User: What chemical problem does this site on the DUF1844 domain-containing protein from an Actinomycetes bacterium pose for a nanobody?

Target: MTNIEETPQDEPFADGDEVDALRRELADADPGVVISNHCYGLFELAAVYLSEMPPRLNAAQVAIDALAALVETMGDRLGEAQVPLNEALAQLRLAWVQLSAVPSPDPKSGAATEGTSEVAPD

Starting nanobody: QVQLQESGGGLVQPGGSLRLSCAASGSFLGIYDVGWYRQAPGKQREQVATITSGGSTNYADSVKGRFTISRDNAKNTVYLQMNSLKPEDTAVYYCNAVLTVGDIKLYESWGQGTQVTVSS

A model of the two together, with the target as the first chain:
Amino acid sequence: MTNIEETPQDEPFADGDEVDALRRELADADPGVVISNHCYGLFELAAVYLSEMPPRLNAAQVAIDALAALVETMGDRLGEAQVPLNEALAQLRLAWVQLSAVPSPDPKSGAATEGTSEVAPD
Amino acid sequence: QVQLQESGGGLVQPGGSLRLSCAASGSFLGIYDVGWYRQAPGKQREQVATITSGGSTNYADSVKGRFTISRDNAKNTVYLQMNSLKPEDTAVYYCNAVLTVGDIKLYESWGQGTQVTVSS
Repeated sequence: MTNIEETPQDEPFADGDEVDALRRELADADPGVVISNHCYGLFELAAVYLSEMPPRLNAAQVAIDALAALVETMGDRLGEAQVPLNEALAQLRLAWVQLSAVPSPDPKSGAATEGTSEVAPD
Repeated sequence: QVQLQESGGGLVQPGGSLRLSCAASGSFLGIYDVGWYRQAPGKQREQVATITSGGSTNYADSVKGRFTISRDNAKNTVYLQMNSLKPEDTAVYYCNAVLTVGDIKLYESWGQGTQVTVSS
């Protein structure tokens, strides 16, 4: 008798469905751990913007602001990631300030290609 | 956060070859500068080979011409191909990933290492 469709305990996909297992692993993950991984993504995004030539200071500030908001709001709910994420945020802010304070030794950076635009090295 | 796992170490005869792998999880390794370092017993850890996020490579004189560092961003992995191995290459090999902006180091991660032993 195959009355197993109401009780999924014995149906054929219980042990072999790796896709469902991966989805459940994510759903069962600690939200603090999941959010901390997203925070590291924002950290890396900010670093990418700061690494542009010339640095994209305004874009980096957007990513830094988003990271800061998450880190501040989550606080100790980030668990073990709280301290390293605050350190990462501090390093991003330091890098942003240092890049914004770099004098413009390149005469072409002073060229008014658009005249009113914010120069990259603020 | 970047988690690095080395593999491919082992015991090999002099003149042999090994390929070390440094696989990353939790982040895209392609934005990192990656290096292979080694430490033999009683010695300081030394740089072996590096590859920047832009693809530029650098090698220690002791391995130049025998070792090749390469990057496969689709597999999120950096390799060290080690040819013409010598007993002097015996060490624990460590993978290192560094995220920098200009001269500022924003983050650094190390793998746990893989043993390479070159002996007859």

Expert: The site is a helical surface where aromatic and aliphatic side chains mingle with glutamate and glutamine. A binder has to cover the greasy parts without leaving buried polar groups short of hydrogen bonds. All structures and binding outcomes here are computed predictions, not measurements. Residues are numbered sequentially along each chain, not by an antibody scheme.

User: The first trial combines S27K, V101Y and I104Q. In the binder, CDR1 Ser27 hydrogen-bonds to target Glu44, while in CDR3, Val101 touches target Ala47 and Leu50, and Ile104 meets Ala95 and Gln98. Would this variant be preferred over the starting template?

Expert: No, the template is predicted to bind far better. The variant has no reliable pose, and the blame cannot be assigned to any one mutation.

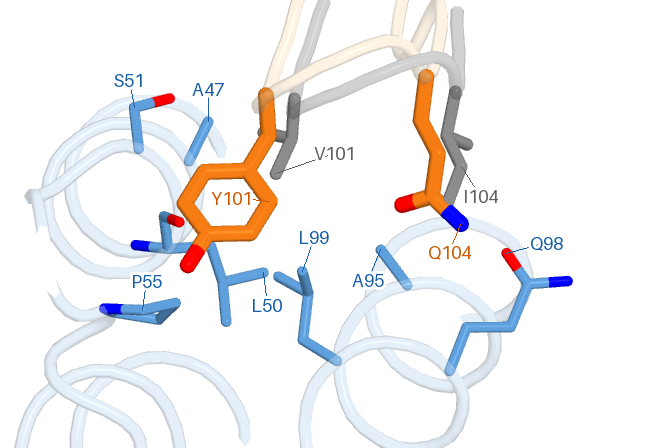
V101Y and I104Q overlaid on the template's pose, with old side chains gray, new ones orange and target residues, including Ala47, Leu50, Ala95 and Gln98, blue. Here and below, any dashes link polar atoms that lie close in one sampled model; the discussion ignores those that don't recur across predictions.

User: How does V101L alone alter the interaction, replacing the valine against target Ala47 and Leu50?

Expert: Predicted binding is greatly diminished, and the nanobody's placement becomes uncertain. Leucine is hydrophobic too, so its longer reach or different branching is the likely trouble.

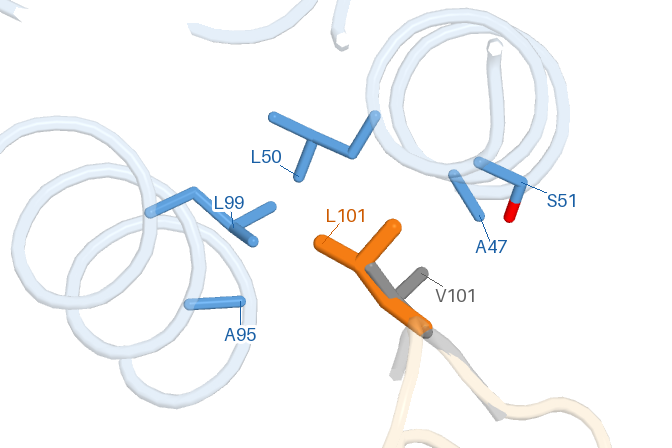
V101L overlaid on the template's pose, beside target Ala47, Leu50 and Ser51.

User: Gain, loss or no change from V101M, at that same contact?

Expert: A large predicted loss, again without a dependable pose. Even a flexible hydrophobic chain fares poorly, which suggests limited room.

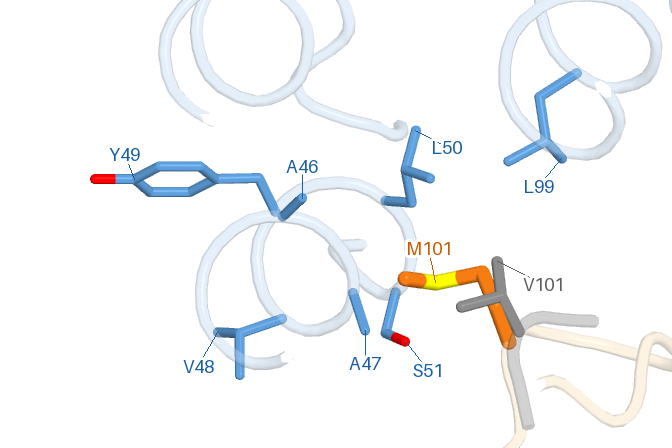
V101M superimposed on the template's pose, near target Ala47, Leu50 and Ser51.

User: Binder Leu99, in CDR3, rests on target Phe43 and Ala47. Would L99G be preferred?

Expert: No, the template should bind far better, according to the predictions. No clear pose emerges. Glycine removes the side chain covering this nonpolar patch and may also loosen the loop.

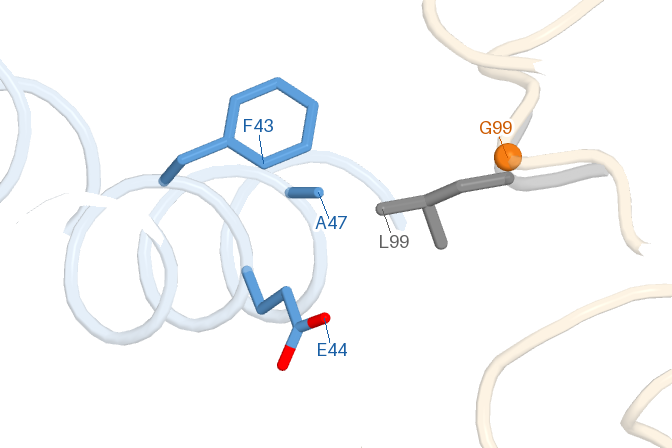
L99G overlaid on the template's pose, with target Phe43, Glu44 and Ala47.

User: What does V101Q do, where the binder's valine meets target Ala47 and Leu50?

Expert: It sharply weakens the modelled interaction and leaves the pose unresolved. Glutamine is longer than valine and polar, so it probably adds the cost of burying an amide to a poor fit.

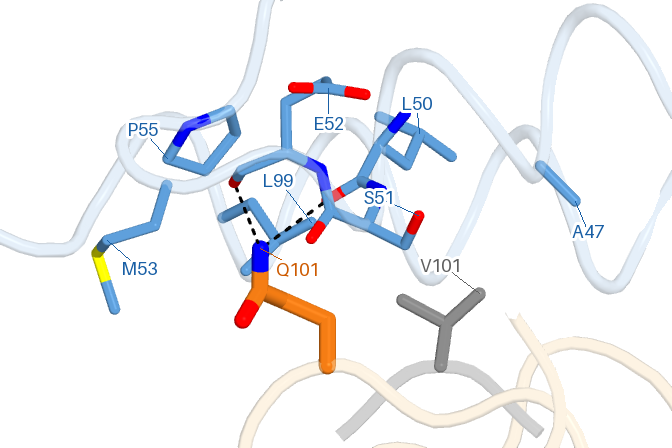
V101Q with nearby target residues, including Ala47, Leu50 and Ser51.

User: Binder Tyr107, in CDR3, touches target Phe43. Gain, loss or no change from Y107W?

Expert: A large predicted gain, and Y107W enters the template. Trp107 keeps the contact with target Phe43 and adds Tyr40, Pro84 and Ala88. Its broader ring system appears to span nonpolar surface that tyrosine leaves uncovered.

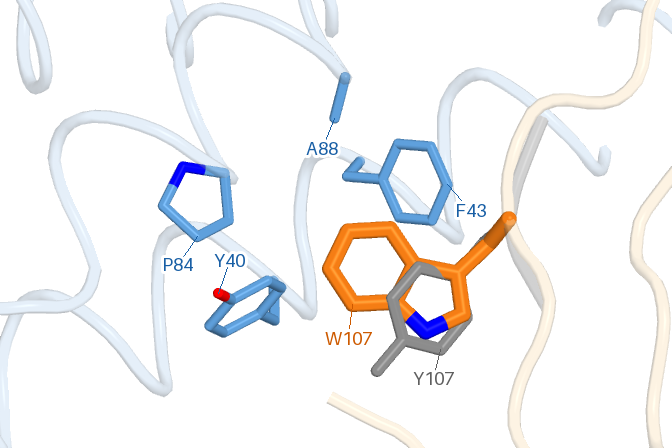
Y107W among target Tyr40, Phe43, Pro84 and Ala88.

User: In this template, binder Ile104 lies against target Gln91, Leu94, Ala95 and Gln98. Would I104V be preferred?

Expert: Yes, it is predicted to bind better and is carried forward. Val104 keeps all those partners except Gln98, while binder Lys105 loses a backbone hydrogen bond to target Gln91. The smaller side chain may sit more comfortably, but the contacts do not explain the gain.

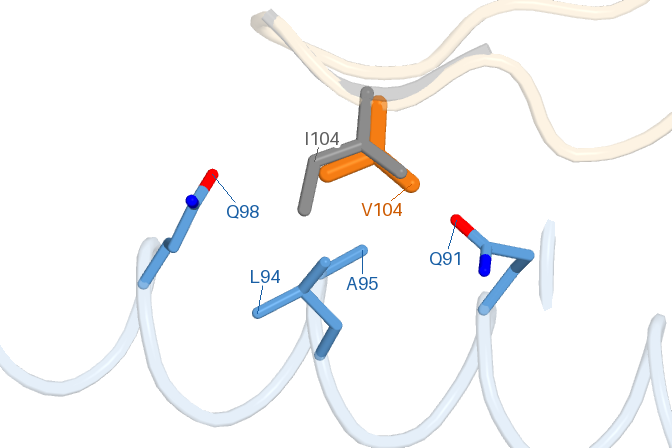
I104V beside target Gln91, Leu94, Ala95 and Gln98.

User: How does L99E affect the interaction, replacing the binder leucine on target Phe43 and Ala47?

Expert: Computed binding falls steeply. Glu99 only grazes those residues. Binder Phe28 also loses its backbone hydrogen bond to target Glu44, and binder Ile31 loses contact with Glu44 and Val48. A carboxylate probably suits this nonpolar patch poorly, especially near another acid.

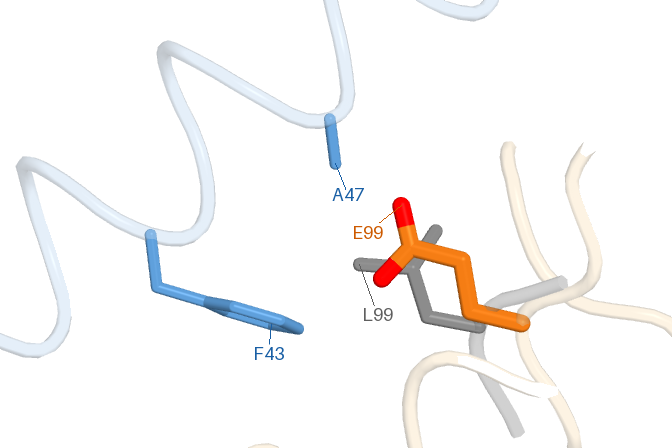
L99E with target Phe43 and Ala47.

User: Binder Val104 contacts target Gln91, Leu94 and Ala95. Is V104S a gain, a loss or neither?

Expert: A large predicted loss. Ser104 hydrogen-bonds to target Gln98 but gives up the valine's packing, and binder Leu106 loses contact with target Ala47. The new bond apparently cannot repay the lost hydrophobic burial.

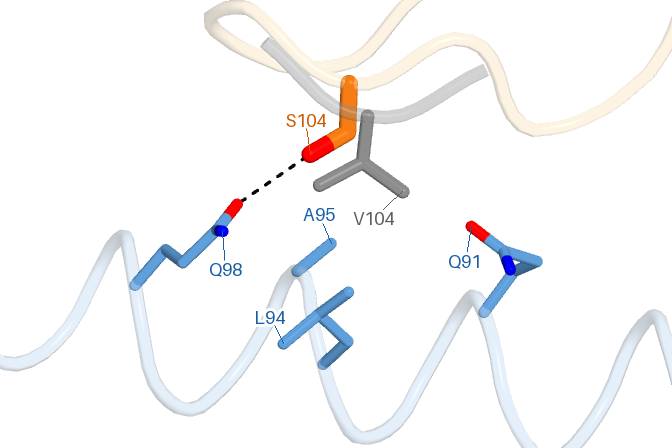
V104S near target Gln91, Leu94, Ala95 and Gln98.

User: Binder Tyr32, in CDR1, leans on target Glu44 and hydrogen-bonds to it. Would Y32F be preferred?

Expert: No, the template is expected to bind better. Phe32 makes no lasting target contact. Since only the hydroxyl is removed, its bond to the carboxylate probably holds the ring at the interface.

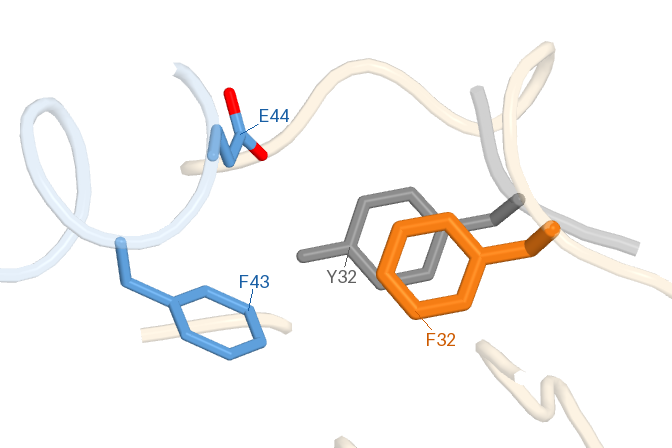
Y32F beside target Phe43 and Glu44.

User: Describe the effect of L99Q, again at the binder leucine touching target Phe43 and Ala47.

Expert: The predicted interaction is much diminished, with no trustworthy pose. Glutamine is neutral, so charge cannot be the whole problem at this position. Glycine, glutamate and glutamine together point to a need for hydrophobic bulk.

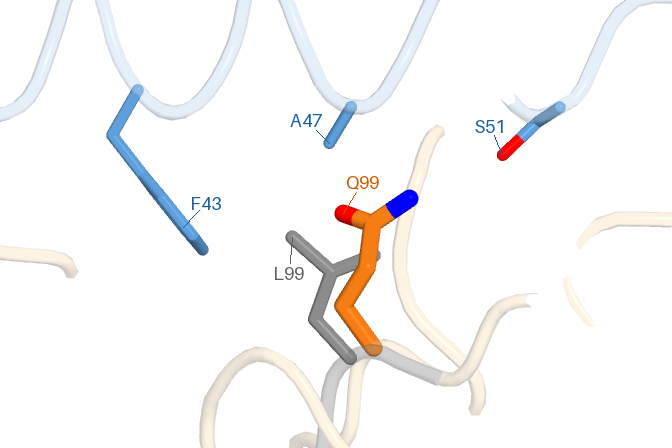
L99Q with target Phe43, Ala47 and Ser51.

User: Binder Ile31, in CDR1, touches target Glu44 and Val48, Val101 now meets just target Leu50, and Val104 sits on target Gln91, Leu94 and Ala95. Gain, loss or no change from I31F, V101P and V104L together?

Expert: A large computed loss, and the binder cannot be placed with confidence. Proline could distort CDR3, or either larger side chain could crowd the interface, but this trial cannot separate those effects.

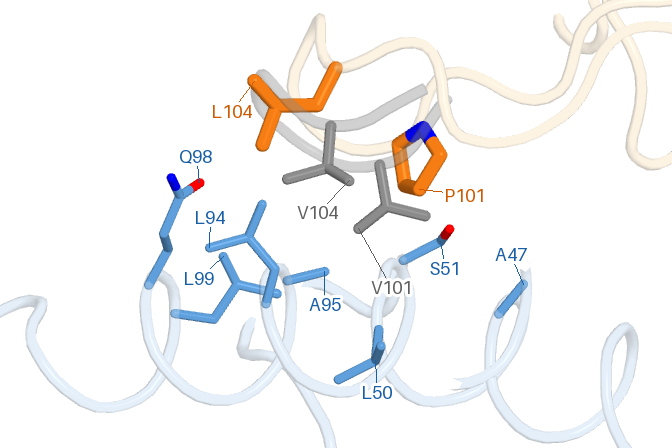
V104L and V101P overlaid on the template's pose, near target Leu50, Leu94, Ala95 and Gln98.

User: Would I31Y alone be preferred over keeping the isoleucine against target Glu44 and Val48?

Expert: No, predicted binding is far better for the template. Tyr31 finds no stable target contact, and binder Phe28 and Tyr32 both lose their hold on target Glu44, although binder Lys105 regains its backbone bond to Gln91. The bulky ring seems to unseat its CDR1 neighbours.

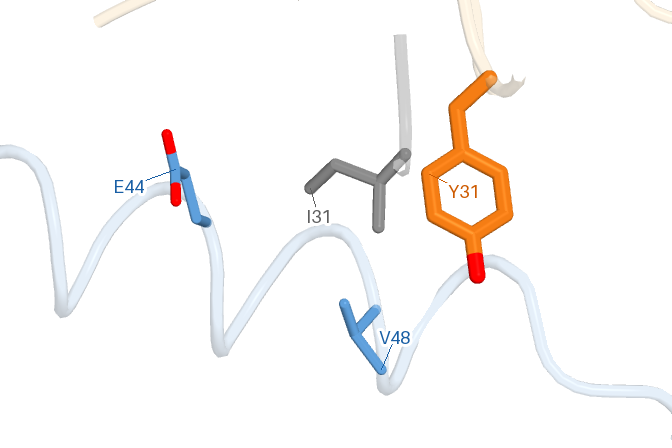
I31Y beside target Glu44 and Val48.

User: Binder Tyr32 bonds to target Glu44, Val101 touches target Leu50, and Asp103 in CDR3 just brushes target Gln98. How do Y32T, V101I and D103L together alter the interaction?

Expert: It is greatly diminished in the prediction. Ile101 reaches target Leu50, Ser51 and Leu99, while Leu103 lies against target Gln98 and bonds to it through the backbone. Thr32, however, has no steady partner.

Elsewhere, binder Phe28 gains packing with target Phe43 and Glu44, but binder Ile31, Leu99 and Trp107 lose target Glu44, Ala47 and Tyr40, respectively. Given Y32F, removing the tyrosine plausibly contributes, though no mutation is isolated here.

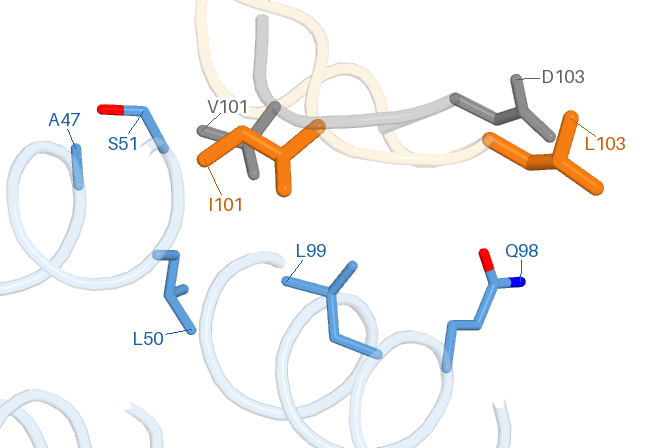
V101I and D103L with target Ala47, Leu50, Ser51, Gln98 and Leu99.

User: Binder Leu106, in CDR3, nestles among target Phe43, Ala47, Gln91 and Leu92. Gain, loss or no change from L106Y?

Expert: A large predicted loss, with no well-defined pose. A space this enclosed probably cannot accommodate a long, rigid ring with a polar tip.

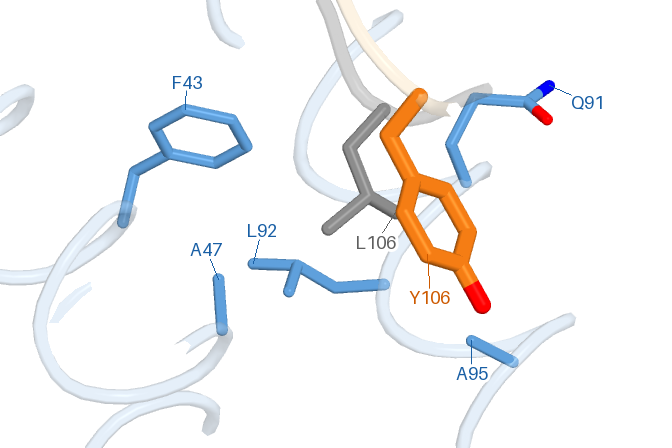
L106Y superimposed on the template's pose, among target Phe43, Ala47, Gln91, Leu92 and Ala95.

User: Binder Phe28, in CDR1, makes a backbone bond to target Glu44, Val101 contacts target Leu50, and Asp103 skims target Gln98. Would a variant with F28M, V101A and D103T be preferred?

Expert: Yes, it is predicted to bind better, and all three mutations join the template. Met28 keeps the backbone bond, and Ala101 still touches target Leu50. Thr103 forms both backbone and side-chain hydrogen bonds with target Gln98, and binder Lys105 recovers its backbone bond to Gln91. The added bonds may explain the gain, but the credit belongs to the combination.

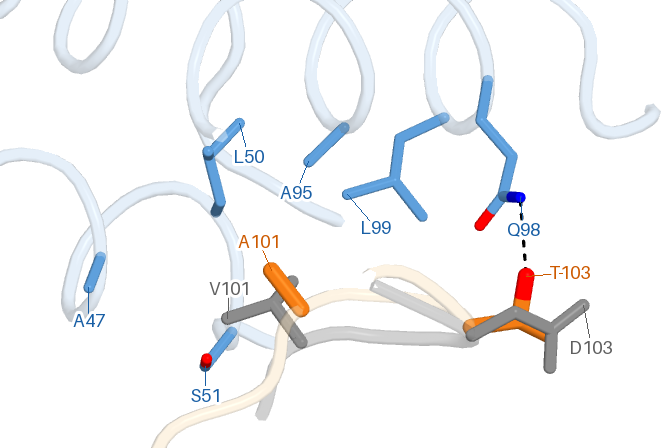
V101A and D103T near target Ala47, Leu50, Ala95 and Gln98.

User: Binder Val98, in CDR3, has no persistent target contact. What does V98I do to the interaction?

Expert: It leaves predicted binding about the same, so the template keeps valine. Ile98 makes no regular contact either, which is probably why the extra carbon matters little.

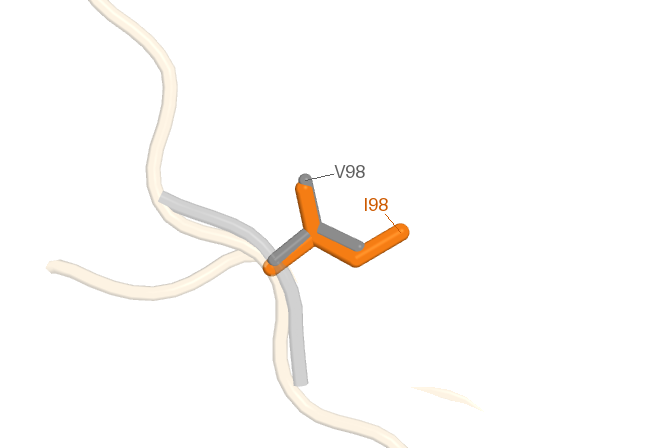
V98I, with no target residue close enough to be drawn.

User: Which design is best overall?

Expert: The one carrying F28M, V101A, D103T, I104V and Y107W. It is predicted to bind far better than the starting nanobody, and its interface is modelled with confidence.

Final nanobody: QVQLQESGGGLVQPGGSLRLSCAASGSMLGIYDVGWYRQAPGKQREQVATITSGGSTNYADSVKGRFTISRDNAKNTVYLQMNSLKPEDTAVYYCNAVLTAGTVKLWESWGQGTQVTVSS

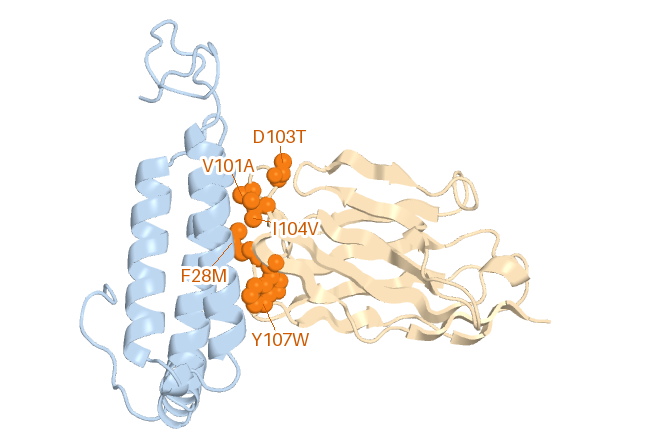
The whole final complex, with the target pale blue, the binder pale orange and side chains that differ from the start as orange spheres.

User: What does this target want from a binder?

Expert: The predictions favor a closely fitted hydrophobic CDR3 around target Phe43, with leucines at binder positions 99 and 106 and a tryptophan at 107 reaching target Tyr40, Pro84 and Ala88. Beside these, they favor compact nonpolar side chains: alanine or valine at 101 against target Leu50, and valine at 104 against target Leu94 and Ala95.

They also favor partners for the target's polar groups. Target Glu44 takes hydrogen bonds from binder Tyr32 and the backbone at 28, with Ile31 packed alongside. Target Gln98 and Gln91 pair with binder Thr103 and the Lys105 backbone, although Thr103, like Met28 and Ala101, is supported only as part of a combination.

In the binder, the predictions argue against glycine or polar residues at 99, long side chains at 101, serine at 104, tyrosine at 31 or 106, and removing the hydroxyl of Tyr32.